A binder at this site has to fit a surface made mostly of loops, where aromatic and aliphatic side chains lie among charged groups and exposed backbone. The chemical problem is to cover the nonpolar patches without leaving their polar neighbours buried and unpaired. The target is a NUMOD4 motif-containing protein from Microbacterium.

Target sequence: MTEWRPIPGYEGLYDVSDFGRIRNARATQGRPAGYVLTTPVNQSTGCAVVRLYGPGGGKTLAVHRLVARAFHGEPPTEGATVKHLNDIKADNRADNLAWKETSR

Starting minibinder, 89 residues: NEKKELKKILKEYKAGKKEVQYYYNKLVRGGKITEKEIKKLERQVKKFKKLLQTKPAKKNKYLFYELQFLRIAYAQNVEEAKEAFKKSQ

Modelled complex:
């Protein structure tokens, strides 16, 4: 079953699913609540991105980071990156994502 | 040749993006999904798996990424459609 969670920092505005879909959490101009946003590919990185509008205006954010934050908590360190466990950048399921572990 | 194959792939990609979005929205709104539609979506997963094996897809990493995203999106539609179909029984 698909699980939706609020995107941290965008509570009440946008949700993210455990499959990596992004939706409006409330109705916006011309679009209903639950509307799924397109997530185009960043040509440089090969990763899905999405533009979200919050109190500070519009920001372009990496989908895999939003999924990881919603389902695995905030990054363990500043600058931590997300690993796709099966090496498929298109596969943004929460169970395919992990914060990159920094060993000591 | 590769140019004709690329044009065909891009046409399939464009149509697939619209179809994936259509079925996602239908499922979110509680729309009825038939077994026939599920089988169609399963065929789309196989189609995009096959397109990933083509020379244009292997040669151009950006095209590869776009097709891979679409294959995964269709796979998600299939899983969600199967769940919706089961609940409607």
């Amino acid at each position: 079953m698909t699980e939706w969670r609020p995107i941290p920092g965008y509570e009440g505005l946008y949700d993210v699913s455990d499959f990596g879909r992004i939706r409006n959490a409330r109705a916006t101009q011309g679009r209903p609540a639950g509307y799924v946003l397109t997530t185009p590919v960043n040509q440089s990185t090969g990763c899905a991105v999405v533009r979200l509008y919050g109190p500070g205006g519009g920001k372009t954010l990496a989908v895999h980071r939003l999924v990881a934050r919603a389902f695995h908590g905030e990054p363990p360190t500043e600058g931590a990156t997300v690993k796709h466990l099966n090496d498929i950048k298109a596969d943004n399921r929460a169970d395919n994502l992990a914060w990159k572990e920094t060993s000591r | 040749n590769e140019k004709k194959e690329l044009k065909k792939i891009l046409k399939e990609y464009k149509a697939g993006k619209k179809e994936v979005q259509y079925y996602y929205n239908k499922l979110v709104r509680g729309g009825k999904i038939t077994e026939k539609e599920i089988k169609k979506l399963e065929r789309q997963v196989k189609k995009f798996k096959k397109l990933l094996q083509t020379k244009p897809a292997k040669k151009n990493k950006y095209l590869f990424y776009e097709l891979q995203f679409l294959r995964i999106a269709y796979a998600q539609n299939v899983e969600e459609a199967k769940e919706a179909f089961k609940k409607s029984q």

All structures and all changes in binding described here come from computation, not from measurement.

In the starting design, binder helix 1 meets target R21 and V36, while helix 4 makes most of the contacts, including those with target F19, R21, V41 and the loop from I88 to D91. Each step alters the baseline, meaning the best design so far, and substituted positions always belong to the binder.

## Step 1: position 76

The substitution is Q to H at position 76 in helix 4, where glutamine rests against target F19 and hydrogen-bonds to its backbone. In the histidine variant, the predicted interaction with the target is strengthened, and this becomes the baseline.

Histidine gives up the backbone bond but lies against target F19, D91 and R93 and hydrogen-bonds to D91. Binder E79 also gains a salt bridge to target R93, and binder K87 reaches target M1. The wider coverage probably accounts for the gain.

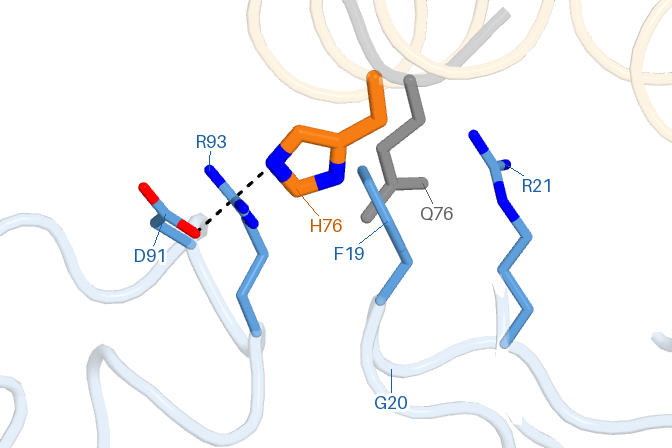
Q to H at position 76, with the old side chain in gray, the new one in orange, and target residues including F19, D91 and R93 in blue. Here and below, any dashes link polar atoms that lie close in one sampled model; the text goes by what most predictions agree on, which may be fewer bonds.

## Step 2: position 72

I to R at position 72 replaces a helix 4 side chain nestled against target I88, A90 and D91. In the model, arginine appears to compromise binding severely, so isoleucine stays. No reliable bound arrangement emerges. A long, charged side chain is plausibly a poor match for this compact, largely nonpolar contact.

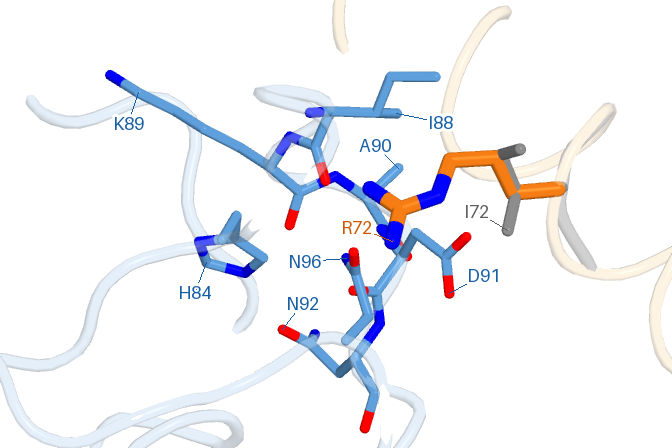
I to R at position 72, with the variant laid onto the baseline pose near target I88, A90 and D91.

## Step 3: position 79

E to R at position 79 reverses the charge of a helix 4 residue that touches target F19 and forms a salt bridge with target R93. The computed effect on this binder is much lower affinity, and glutamate is kept. The variant cannot be placed on the target with confidence. The likely cause is that attraction to target R93 turns into repulsion.

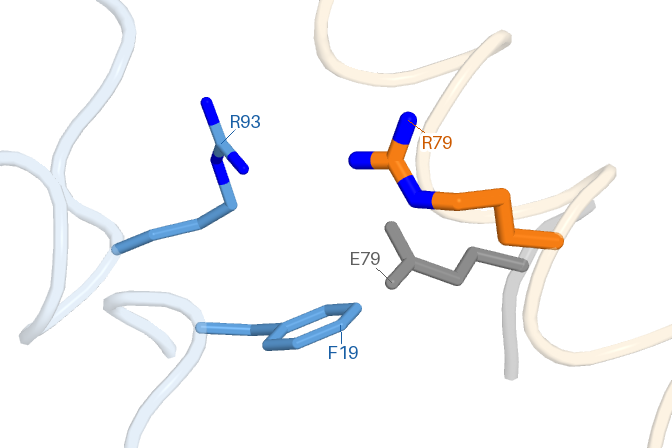
E to R at position 79, beside target F19 and R93.

## Step 4: position 24

In helix 1, Y to I at position 24 removes an aromatic ring that contacts target W4, R21 and V36. The substitution boosts predicted affinity for the target and is carried forward.

Isoleucine retains target R21 and V36 but no longer reaches W4. A compact aliphatic group may fit more comfortably beside the valine, although the contacts alone do not explain the improvement.

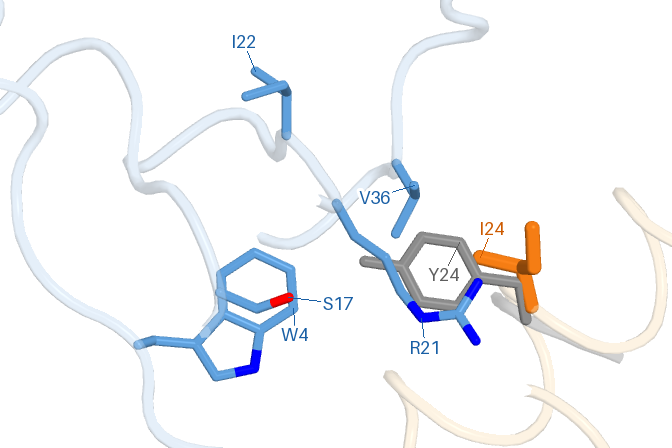
Y to I at position 24, with target W4, R21 and V36.

## Step 5: position 62

Y to T at position 62 shortens a helix 4 side chain that leans on target Q43. In the threonine variant, the modelled interaction is roughly preserved, and the baseline keeps tyrosine.

Threonine still touches target Q43 and adds a hydrogen bond to it, while binder N25 loses its bond to the backbone of target V36. These changes may offset each other, or both may matter little.

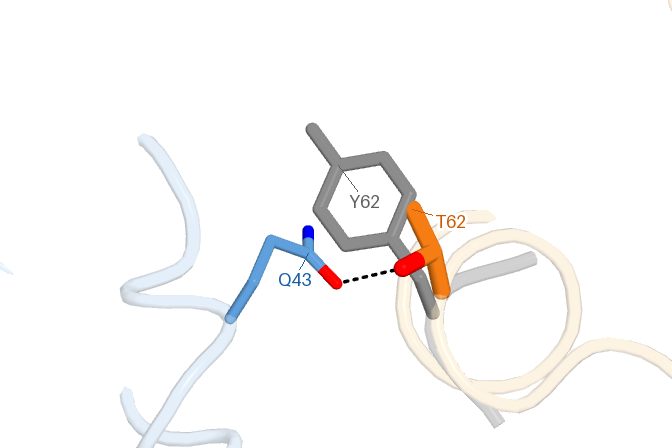
Y to T at position 62, next to target Q43.

## Step 6: position 72

I to A at position 72 trims the side chain covering target I88, A90 and D91 to a methyl group. By prediction, alanine appears to weaken binding greatly, and it is not adopted.

Alanine only grazes target A90. Among other shifts, binder H76 loses contact with target R93, and binder E80 with target F19. Taken with the arginine result, this suggests that the position needs both bulk and nonpolar character.

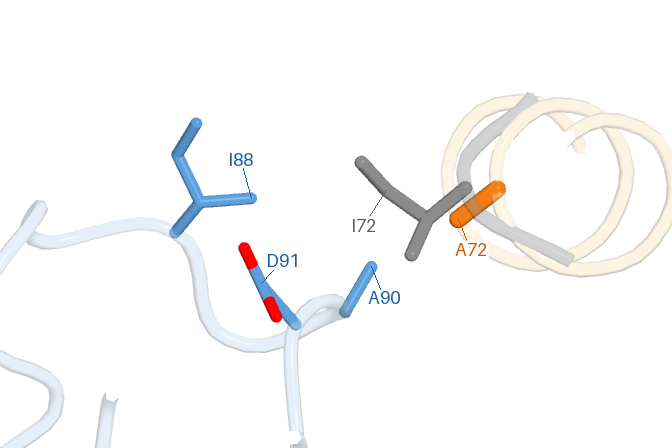
I to A at position 72, with target I88, A90 and D91.

## Step 7: position 83

E to D at position 83 takes one methylene from a helix 4 residue touching target M1. For this binder, the expected result is essentially unchanged affinity, so the baseline stands. Aspartate makes no lasting contact with the target, which suggests that this residue's touch on the target's N terminus contributes little.

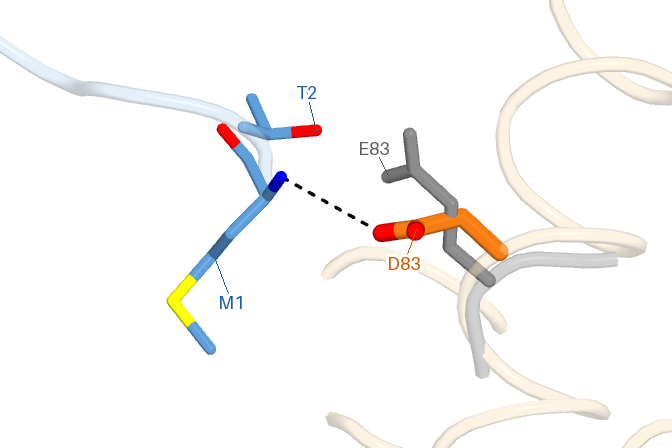
E to D at position 83, near target M1 and T2.

## Step 8: position 80

E to R at position 80 replaces a helix 4 glutamate that hydrogen-bonds to target T2, touches target F19 and pairs with the charge of target R21. The substitution sharply compromises predicted affinity and is set aside. The model finds no dependable pose. Removing a salt bridge and putting another positive charge beside target R21 is the probable cost.

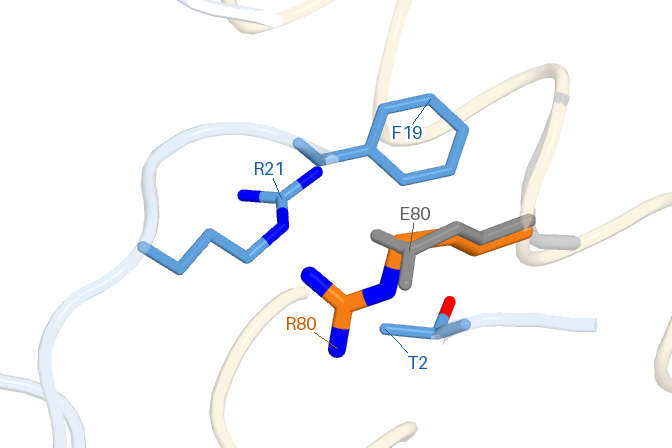
E to R at position 80, with the variant laid onto the baseline pose beside target T2, F19 and R21.

## Step 9: position 25

N to K at position 25 changes a helix 1 residue that sits against target V36 and hydrogen-bonds to its backbone. In the lysine variant, the computed interaction is greatly weakened, and asparagine remains.

Lysine finds no stable partner on the target. The backbone bond also disappears in step 5 without an evident penalty, so difficulty accommodating a longer, charged side chain may matter more than the lost bond.

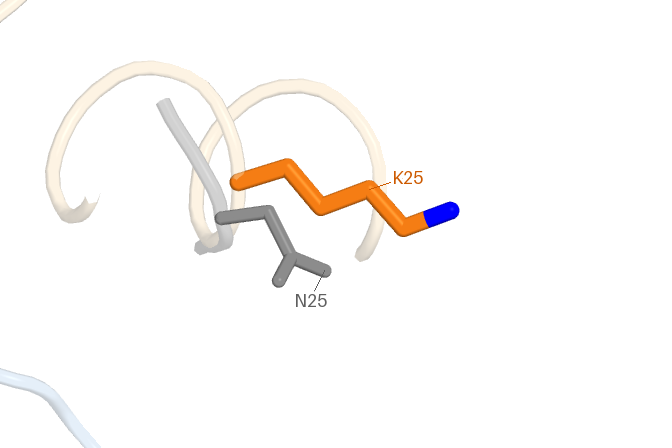
N to K at position 25, with the baseline binder laid onto the variant's pose and no target residue drawn.

## Step 10: position 66

E to Y at position 66 puts an aromatic ring where a helix 4 glutamate lies against target V41. According to the model, tyrosine appears to compromise binding badly, so glutamate is retained. No trustworthy complex is obtained. The rigid ring may lack room, even beside a nonpolar partner, but the contacts do not establish a cause.

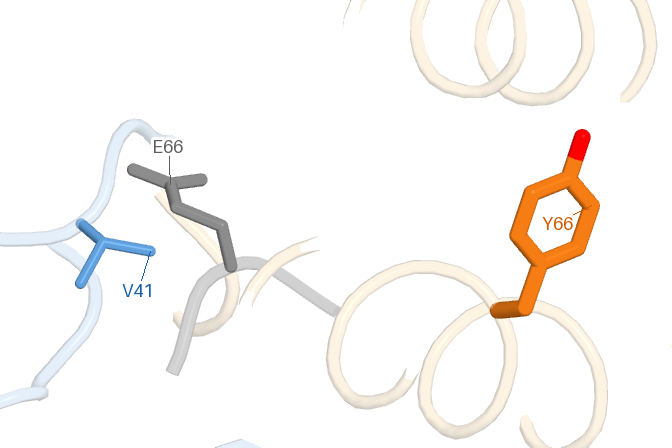
E to Y at position 66, with the variant laid onto the baseline pose next to target V41.

## Step 11: position 73

A to N at position 73 adds an amide to a helix 4 residue that only brushes target R21. The predicted effect is to raise affinity, and the variant becomes the baseline.

Asparagine hydrogen-bonds to target R21 through both its side chain and its backbone. Arginine has several hydrogen-bond donors, so supplying more acceptors plausibly helps. This seems to outweigh the contacts lost between binder I72 and target I88, and between binder E79 and E80 and target F19.

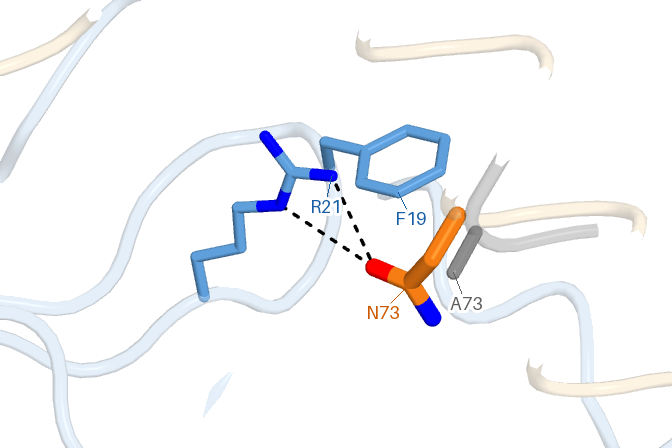
A to N at position 73, with target F19 and R21.

## Step 12: position 80

E to W at position 80 exchanges the carboxylate that bonds to target T2 and R21 for a large, neutral ring system. The substitution heavily compromises modelled affinity, and the baseline is unchanged. The variant has no convincing placement on the target. Since tryptophan and arginine both fare poorly here, loss of the salt bridge is a likely common cause, though both also add bulk.

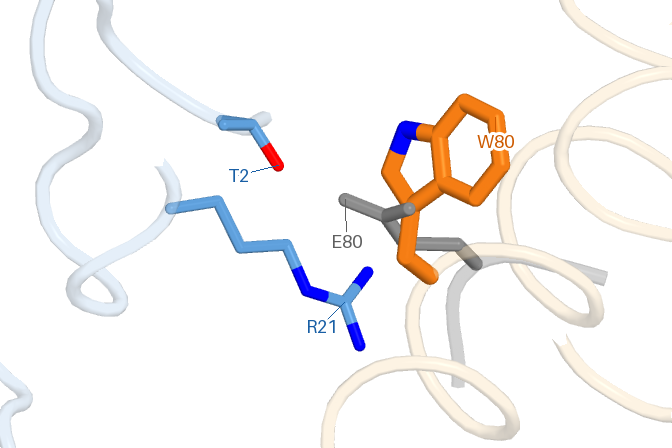
E to W at position 80, with the variant laid onto the baseline pose near target T2 and R21.

## Step 13: position 21

Q to H at position 21 alters a helix 1 residue that hydrogen-bonds to the backbone of target V36 and touches target T38. In the histidine variant, the predicted interaction is about the same, so glutamine stays in the baseline.

Histidine reproduces both contacts, apparently serving as an equivalent hydrogen-bond partner. Added contacts elsewhere, including binder R29 against target G34, bring no clear benefit.

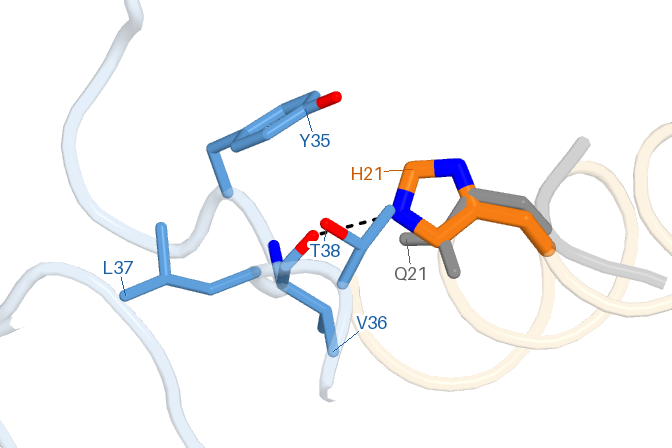
Q to H at position 21, alongside target Y35, V36, L37 and T38.

## Step 14: position 25

N to F at position 25 replaces the asparagine that now touches target Y35 and V36 and bonds to the V36 backbone. In the computed complex, phenylalanine appears to weaken binding, and it is not kept.

The ring makes only glancing contact with those two residues and cannot supply the hydrogen bond. Helix 4 contacts also shift, with binder N73 losing its backbone bond to target R21. As with lysine, a larger side chain seems to fit less well than the small amide.

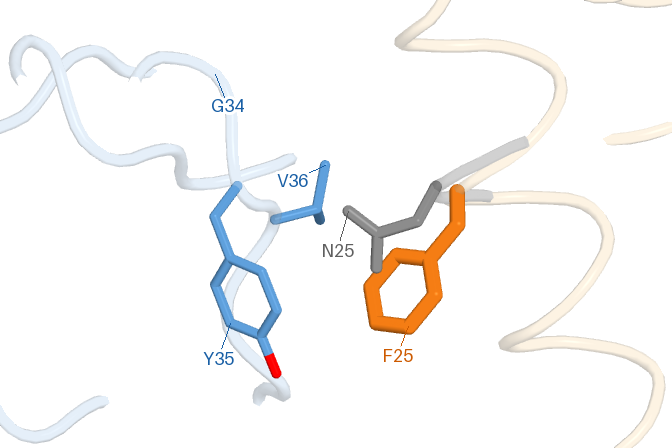
N to F at position 25, with target G34, Y35 and V36.

## Step 15: position 21

Q to R at position 21 brings a positive charge to the spot where glutamine meets target T38 and the backbone of target V36. The effect is to leave expected affinity about level, and the baseline holds.

Arginine keeps both contacts and adds a hydrogen bond to target Y35, and helix 4 gains some contacts too. However, binder N25 loses its hold on target Y35 and V36, so the gains and losses may cancel.

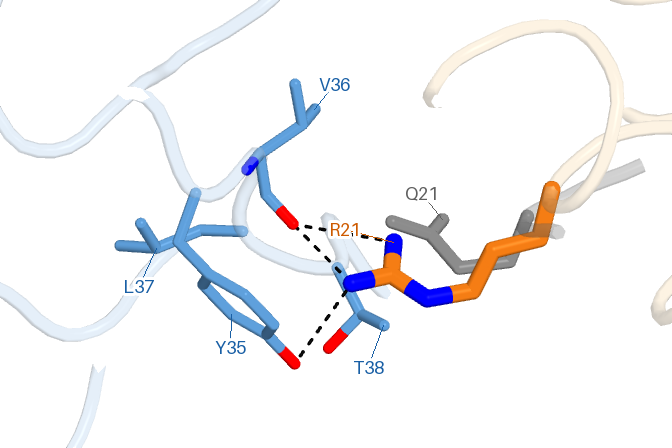
Q to R at position 21, beside target Y35, V36, L37 and T38.

## Step 16: positions 13, 21 and 76

This step combines Y to I at position 13, Q to H at position 21 and H to L at position 76. In helix 1, the tyrosine has no persistent target contact, and the glutamine meets target T38 and the V36 backbone. In helix 4, the histidine now rests on target F19 and R21. Together the substitutions boost predicted affinity for the target, and all three are kept.

Binder I13 likewise makes no steady contact. Binder H21 preserves the glutamine's contacts and adds target Y35, while binder L76 lies against target F19, R21 and R93. Elsewhere, binder I72 regains target I88, but binder E66 and F69 lose their packing against target V41 and A90, respectively.

Leucine may suit the phenyl ring and the aliphatic parts of the two arginines. Still, no single substitution can take the credit: histidine at position 21 is neutral alone, and the other two are not tested separately.

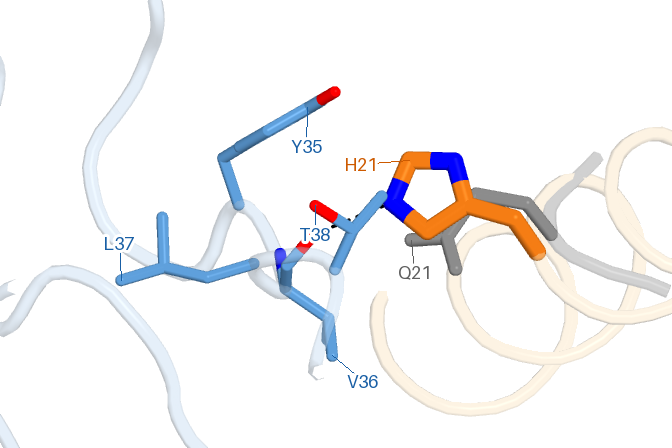
Q to H at position 21 within the combined variant, with target Y35, V36, L37 and T38.

## The resulting design

The best design is the step 16 variant, which is predicted to bind far better than the start. It differs by carrying I13, H21, I24, N73 and L76.

Final sequence: NEKKELKKILKEIKAGKKEVHYYINKLVRGGKITEKEIKKLERQVKKFKKLLQTKPAKKNKYLFYELQFLRINYALNVEEAKEAFKKSQ

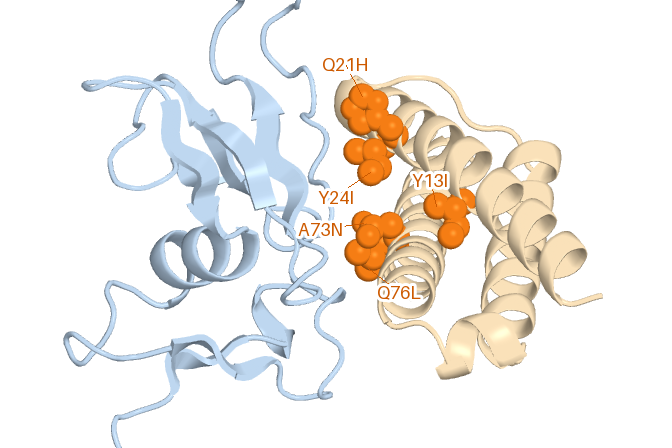
The whole final complex, with the target in pale blue, the binder in pale orange and the side chains that differ from the start as orange spheres.

## What this target wants

The predictions favor a helix 4 that combines nonpolar packing with partners for the target's arginines. Binder position 72 suits a substantial aliphatic side chain such as isoleucine, set against target I88, A90 and D91. Target R21 is best served by a salt bridge from binder E80 and a hydrogen bond from binder N73, alongside the untested N77. Glutamate is strongly preferred to arginine at position 79, near target F19 and R93. Position 76 does well with a side chain that spreads beyond target F19, whether histidine or, in combination with other substitutions, leucine.

On helix 1, the predictions favor compact residues around target V36: isoleucine at position 24 and asparagine at position 25. Position 21 accepts glutamine, histidine or arginine, all of which hydrogen-bond to the target backbone. On helix 4, positions 62 and 83 also tolerate the smaller residues tried.

The substitutions to avoid, on these predictions, are arginine at positions 72, 79 or 80, alanine at 72, lysine or phenylalanine at 25, tyrosine at 66 and tryptophan at 80. A nearby nonpolar target residue is not, by itself, a reason to add a large aromatic ring.